Researcher: The target is the DUF1573 domain-containing protein from Capnocytophaga, and the first parent sequence is a designed minibinder.
Target sequence: MRFLLIYLSFASLFLASCRDASELYPPTSIEIMDPVRHYYPVVQGEKFEININIKNTGKHFLKITDVQTSCGCMAVDKNAIGLIRTGEIGTIRIVNDSKKNIGYVKHFIKIYGNIPDGEAEVIFDYNVVPDALYTPDYEEIYSKDNKSRETRRQKYYTDQ
Starting binder: NNDSDLRRKALYEQLKEFIIYARQKGASQDIIDTFQFNANLAEDPANGVTEDEMDEIEEMMKKARAMLQ
Everything we discuss, structures and binding effects alike, is a computational prediction; nothing has been measured. The first candidate carries E53I. Is any binding penalty expected from that substitution?

Modeller: Yes, a large predicted penalty, so the parent sequence stays. The binder's Glu53 sits on the third helix, where it lies against the target's Phe61 and forms a salt bridge with the target's Arg85. With Ile53, the model no longer settles on a reliable placement, so no new contacts can be read. A likely reason is that isoleucine has no charge to offer Arg85.

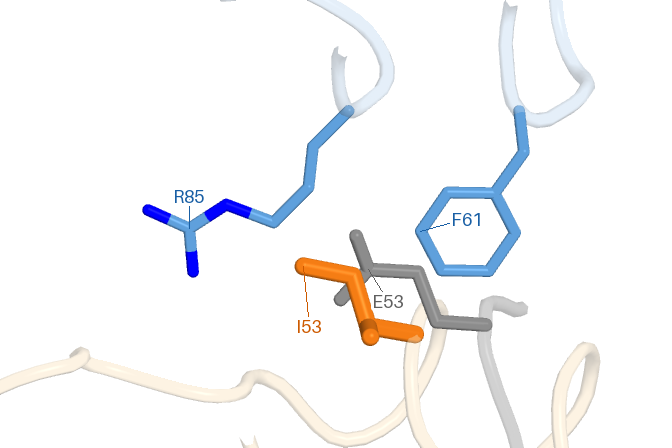
E53I, with the old side chain in gray, the new one in orange and the target's Phe61 and Arg85 in blue. The close-ups each come from a single predicted structure, whose polar contacts are dashed; some don't hold up in repeat predictions, and the text doesn't count them.

Researcher: We are deciding which designs to keep. Should the L41W candidate bind the target worse than the parent sequence?

Modeller: Yes, far worse by prediction, and the parent is unchanged. Leu41, on the binder's second helix, touches the target's Phe61 and Arg85. Once tryptophan replaces it, the modelled complex again becomes too uncertain to interpret contact by contact. Tryptophan is much larger than leucine, so crowding is a reasonable inference, though the model doesn't show it directly.

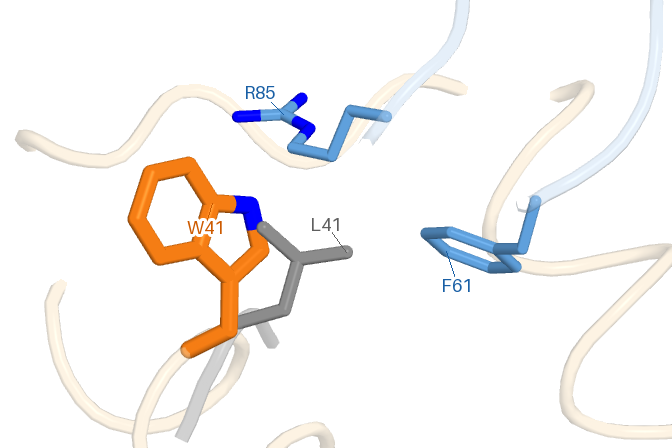
L41W, drawn with the target's Phe61 and Arg85.

Researcher: Next is N47Q. How does the predicted affinity change?

Modeller: It holds about steady, so there is no reason to replace the parent. Asn47 lies in the loop between the second and third helices, and its backbone hydrogen-bonds to the target's Arg85. Gln47 keeps that same bond. Since the backbone makes the contact, a slightly longer polar side chain probably matters little here.

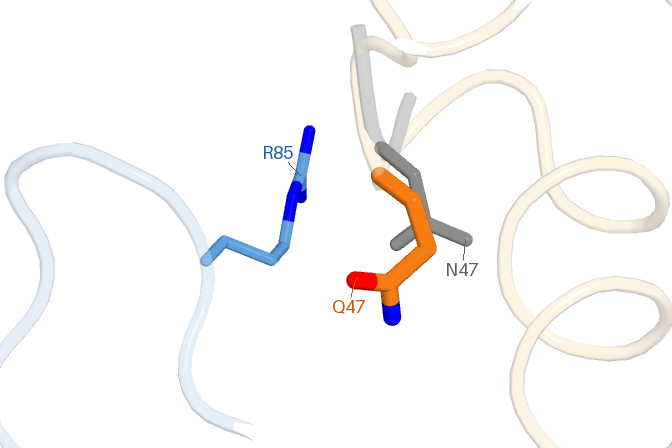
N47Q, drawn with the target's Arg85.

Researcher: Back to position 41, this time with L41V. Would this candidate be preferred over the parent sequence for engaging the target?

Modeller: Yes, it is predicted to bind better, and it becomes the new parent sequence. Val41 still rests against the target's Arg85 but gives up leucine's contact with Phe61. Nearby, the binder's Phe37 gains contact with Arg85, and its Met60 gains contact with Phe61. The smaller valine may leave room for these neighbours to settle, which would also fit the poor prediction for tryptophan.

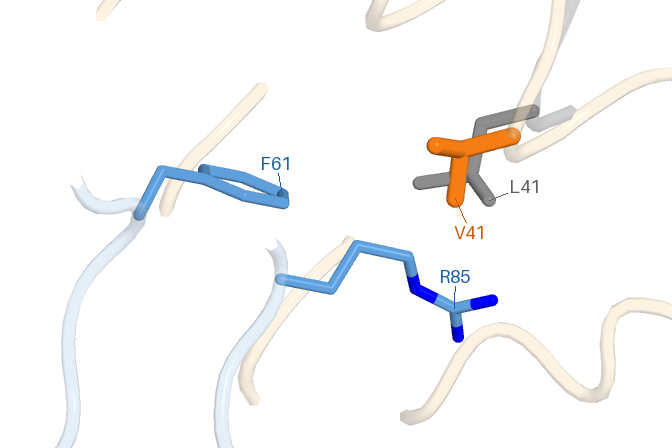
L41V, drawn with the target's Phe61 and Arg85.

Researcher: So Val41 is carried forward. On that background, does F35V bring any binding penalty?

Modeller: Yes, a predicted penalty, and the Val41 parent stays. Phe35 is on the second helix, against the target's Leu24. Val35 has no lasting contact with the target. The binder's Ser28 also loses its side-chain hydrogen bond to the backbone of the target's Arg19, and the binder's Asp30 moves away from the target's Asp20. There are gains: Thr34 hydrogen-bonds to the target's Lys63, Asn38 does so to Tyr25, and Glu56 now rests against Tyr25. They don't appear to make up for the loss, perhaps because valine is too small to replace phenylalanine's hydrophobic surface.

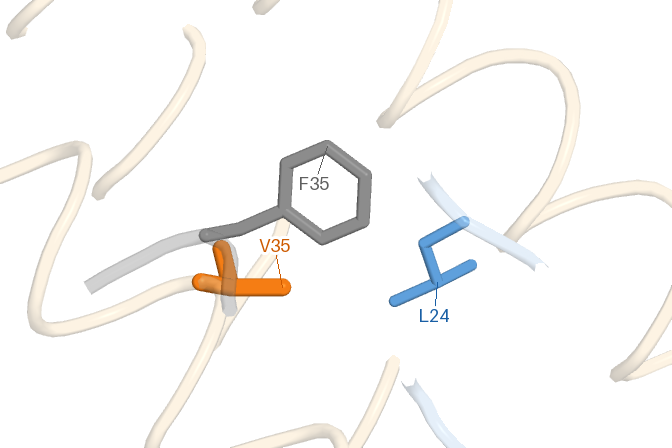
F35V, drawn with the target's Leu24.

Researcher: We have to choose what to keep, so should the I31A candidate bind worse than the parent sequence?

Modeller: Yes, far worse in the prediction; the parent is retained. Ile31, near the start of the second helix, lies against the target's Asp20 and Ala21. Ala31 makes only slight contact with the target's Cys18 and Ala21. Two neighbouring contacts go as well: the binder's Asp30 against Asp20, and its Met67 against Arg19. Alanine's small side chain probably can't fill the space that isoleucine occupied.

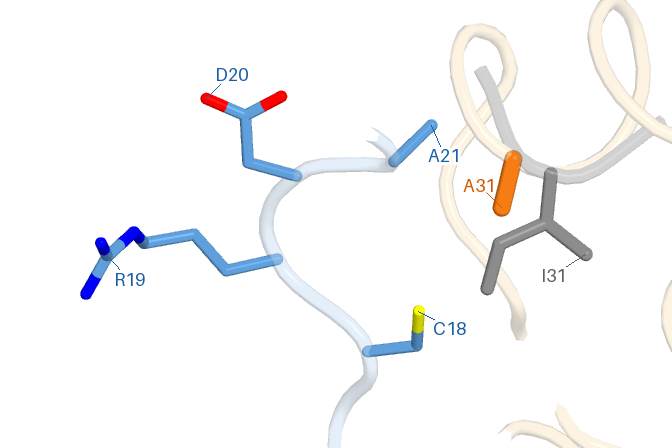
I31A, drawn with the target's Cys18, Arg19, Asp20 and Ala21.

Researcher: E53I comes up again, now alongside Val41. Describe the change in predicted affinity.

Modeller: Predicted affinity falls sharply, as it did on the starting background, and the parent doesn't change. Glu53 was still touching the target's Phe61 and pairing with Arg85. With Ile53, the binder's placement is once more too uncertain for its contacts to be trusted. The smaller residue at 41 doesn't rescue the substitution, which fits the idea that the missing negative charge is the problem.

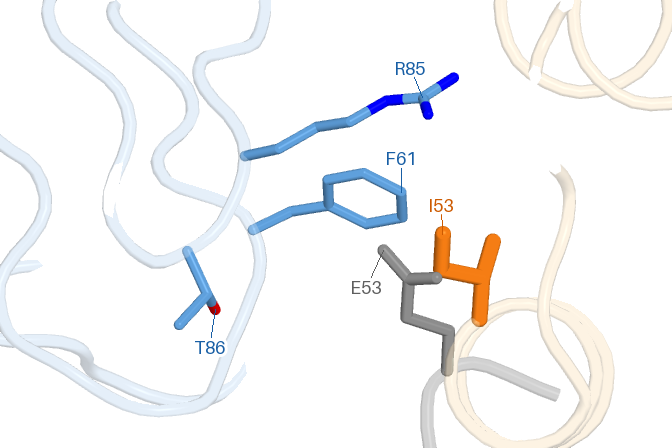
E53I on the Val41 background, drawn with the target's Phe61, Arg85 and Thr86.

Researcher: D30E keeps the charge and lengthens the side chain. Would it be preferred over the parent sequence?

Modeller: No, the parent is predicted to bind better and is kept. Asp30, at the start of the second helix, forms a salt bridge with the target's Lys63, and its side chain hydrogen-bonds to the backbone of the target's Ala21. It also sits close to the target's Asp20, a like charge. Glu30 keeps the salt bridge and the awkward closeness to Asp20, but loses the hydrogen bond to Ala21. The binder's Ile31 also loses contact with Asp20. The extra length may simply suit this spot less well.

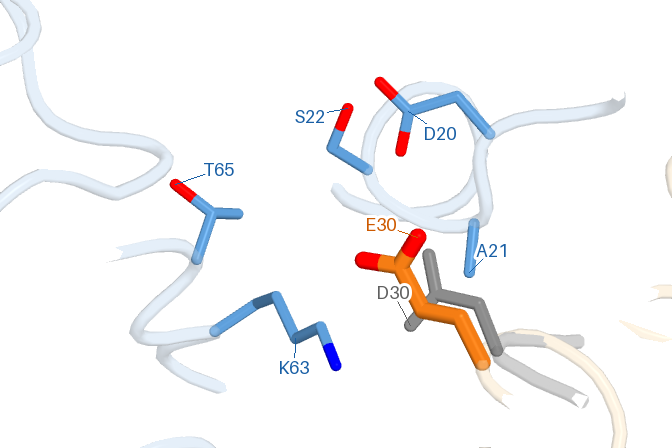
D30E, drawn with the target's Asp20, Ala21, Ser22, Lys63 and Thr65.

Researcher: The same position again, with D30F. Any binding penalty?

Modeller: Yes, a predicted penalty, so Asp30 remains in the parent. Phe30 spreads over the target's Ala21, Leu24, Tyr25 and Lys63, and the like charge beside Asp20 is gone. But so are the salt bridge to Lys63 and the hydrogen bond to Ala21's backbone. The binder's Ser28 loses its bond to Arg19's backbone, and Ile31 loses both Asp20 and Ala21, while Met67 gains contact with Asp20. The added hydrophobic contact seems not to repay the lost polar ones.

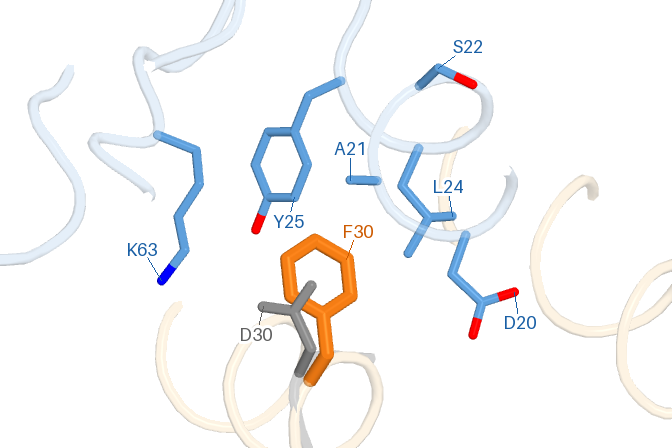
D30F, drawn with the target's Asp20, Ala21, Ser22, Leu24, Tyr25 and Lys63.

Researcher: For the keep-or-drop decision on R65M, should this candidate bind worse than the parent sequence?

Modeller: No, about the same by prediction, which gives no cause to change the parent. Arg65 is on the third helix and has no lasting contact with the target. Met65 has none either. Swapping a charged residue for a hydrophobic one probably matters little to binding where neither reaches the target.

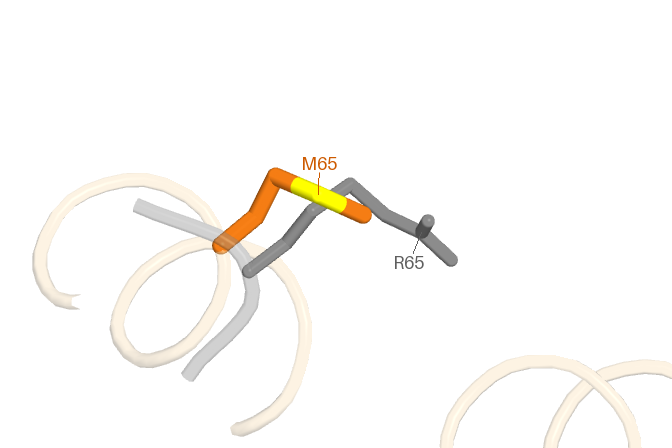
R65M, where no target residue is close enough to be drawn.

Researcher: I31M returns to position 31 with a longer hydrophobic side chain. What happens to the predicted affinity?

Modeller: It falls a long way, and Ile31 stays in the parent. Met31 makes only faint contact with the target's Ala21, where isoleucine rested against both Asp20 and Ala21. The binder's Ser28 also loses its hydrogen bond to Arg19's backbone, and Asp30 no longer sits by Asp20. Methionine is hydrophobic too, so the result suggests that side-chain shape matters here as well as greasiness.

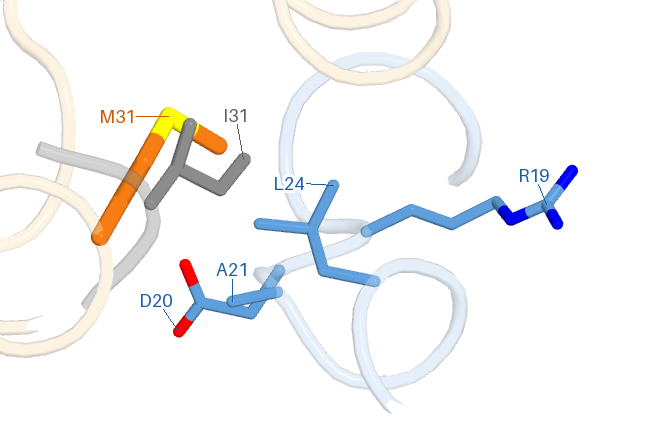
I31M, drawn with the target's Arg19, Asp20, Ala21 and Leu24.

Researcher: Now T34D, which introduces a negative charge on the second helix. Would it be preferred over the parent sequence?

Modeller: Yes, it is predicted to bind better, and Asp34 joins Val41 in the new parent sequence. Thr34 hydrogen-bonds to the target's Tyr25 and lies against it. Asp34 keeps the hydrogen bond, forms a salt bridge with the target's Lys63, and touches both Lys63 and Leu83. Some contacts elsewhere are lost: Ser28's bond to Arg19's backbone, and Asp30's closeness to Asp20. The new pairing of opposite charges is the likeliest source of the gain.

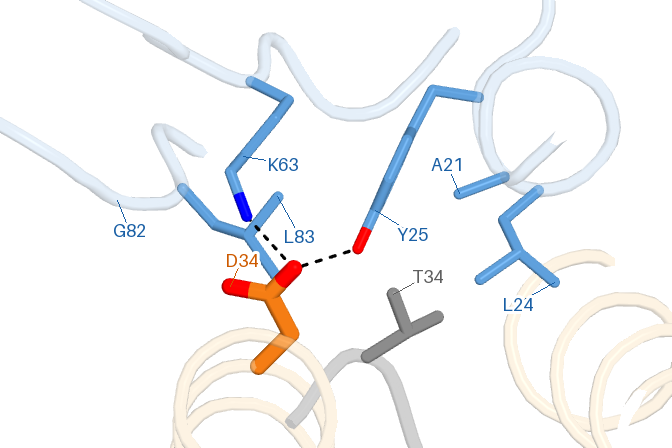
T34D, drawn with the target's Ala21, Leu24, Tyr25, Lys63, Gly82 and Leu83.

Researcher: With both changes in place, does M60L carry any binding penalty?

Modeller: None is predicted, and no bonus either, so Met60 stays. On the third helix, Met60 lies against the target's Tyr25. Leu60 does the same and also reaches Leu24. The binder's Ile31 regains contact with the target's Ala21, and the binder's own Lys63 hydrogen-bonds to the backbone of Leu24. Both residues are hydrophobic, which may be why they are interchangeable, but the contacts don't explain why the extra ones bring no improvement.

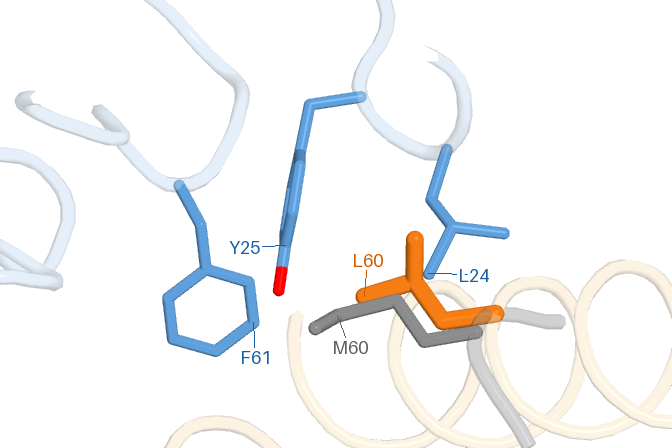
M60L, drawn with the target's Leu24, Tyr25 and Phe61.

Researcher: E53Y puts an aromatic residue at position 53. We need to know whether to keep it: should it bind worse than the parent sequence?

Modeller: Yes, far worse by prediction, and Glu53 is retained. This time the new contacts can be read. Tyr53 lies against the target's Phe61 and Arg85, but the salt bridge to Arg85 is gone. The binder's Glu56 gains a hydrogen bond to the target's His60 and Met60 gains Phe61, while Phe37 loses Phe61 and Met67 loses Leu24. Touching Arg85 appears to be a poor substitute for pairing with its charge.

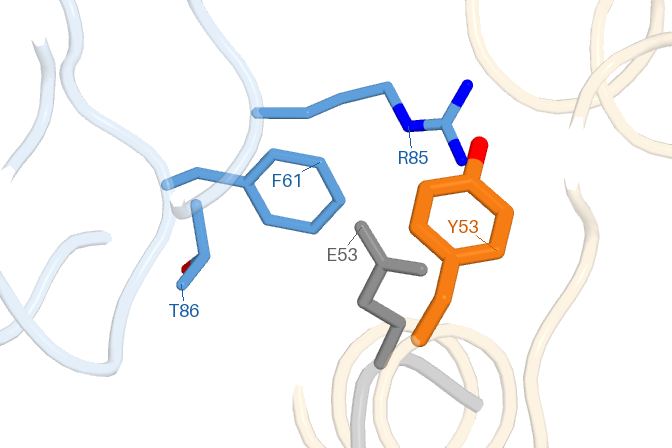
E53Y, drawn with the target's Phe61, Arg85 and Thr86.

Researcher: D34P tests the newly introduced aspartate. Describe the change in predicted affinity.

Modeller: Predicted affinity falls, and the parent keeps Asp34. Pro34 touches the target's Tyr25 and Leu83 but has neither the hydrogen bond to Tyr25 nor the salt bridge to Lys63. The binder's Asp30 loses its own salt bridge with Lys63, and Glu56 loses its side-chain bond to Phe61's backbone. Ile31, Phe35 and Asn38 gain contact with the target's Ala21, Leu24 and Phe61 respectively. Losing the negative charge beside Lys63 is a plausible cause.

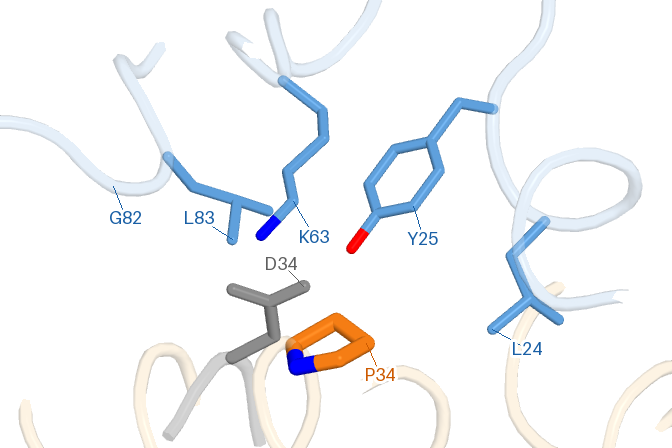
D34P, drawn with the target's Leu24, Tyr25, Lys63, Gly82 and Leu83.

Researcher: And N47E, which puts a negative charge in the loop. Is it preferred over the parent sequence?

Modeller: No; neither is predicted to bind better, so the parent stands. Glu47 keeps the backbone hydrogen bond to the target's Arg85 and adds a salt bridge to it. The contacts alone don't explain why that brings no gain. Perhaps the charge is partly redundant, since Glu53 already pairs with Arg85.

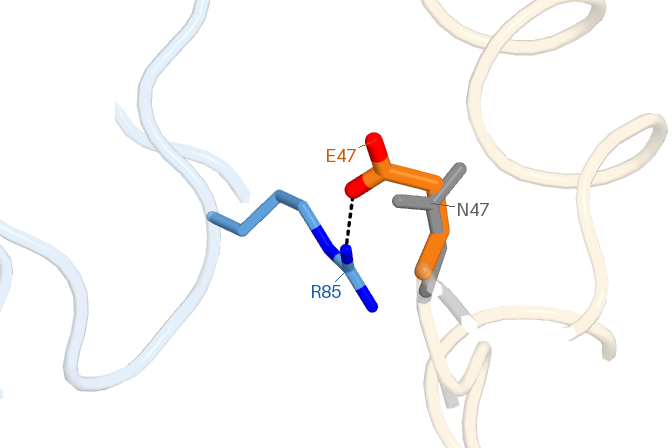
N47E, drawn with the target's Arg85.

Researcher: Which design does that leave us with?

Modeller: The last parent sequence, which differs from the starting binder by L41V + T34D and is predicted to bind better than it.
Final binder: NNDSDLRRKALYEQLKEFIIYARQKGASQDIIDDFQFNANVAEDPANGVTEDEMDEIEEMMKKARAMLQ

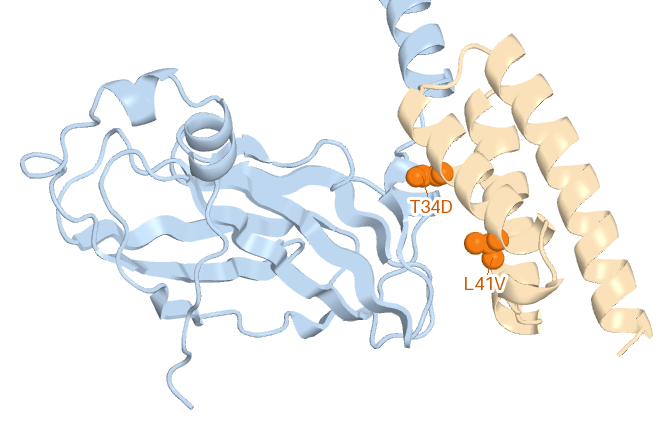
The whole final complex, with the target in pale blue, the binder in pale orange and the side chains that differ from the start as orange spheres.

Researcher: What, then, does this target want from a binder?

Modeller: The predictions favor negative charge at two places. Glu53 should stay to pair with the target's Arg85, as both isoleucine and tyrosine there are predicted to be far worse. Aspartate at 30 and 34 suits the target's Lys63. At 30, neither the longer glutamate nor phenylalanine does as well; at 34, aspartate is favored over threonine and proline.

Between the charges, the binder needs hydrophobic side chains of the right size. Position 41 favors compact valine over leucine, and tryptophan should be avoided. Ile31 is favored over alanine and methionine, and Phe35 over valine, although those tests came before Asp34 was added, and neither residue has a steady contact in the final model. Position 60 accepts methionine or leucine. Phe37, Glu56 and Ile57 also meet the target, around Phe61, but no substitution tested them.

Position 47 tolerates asparagine, glutamine or glutamate, seemingly because its backbone does the work, and position 65 lies away from the interface. What to avoid is trading a well-placed charge for more hydrophobic contact, or assuming that every added contact will improve binding.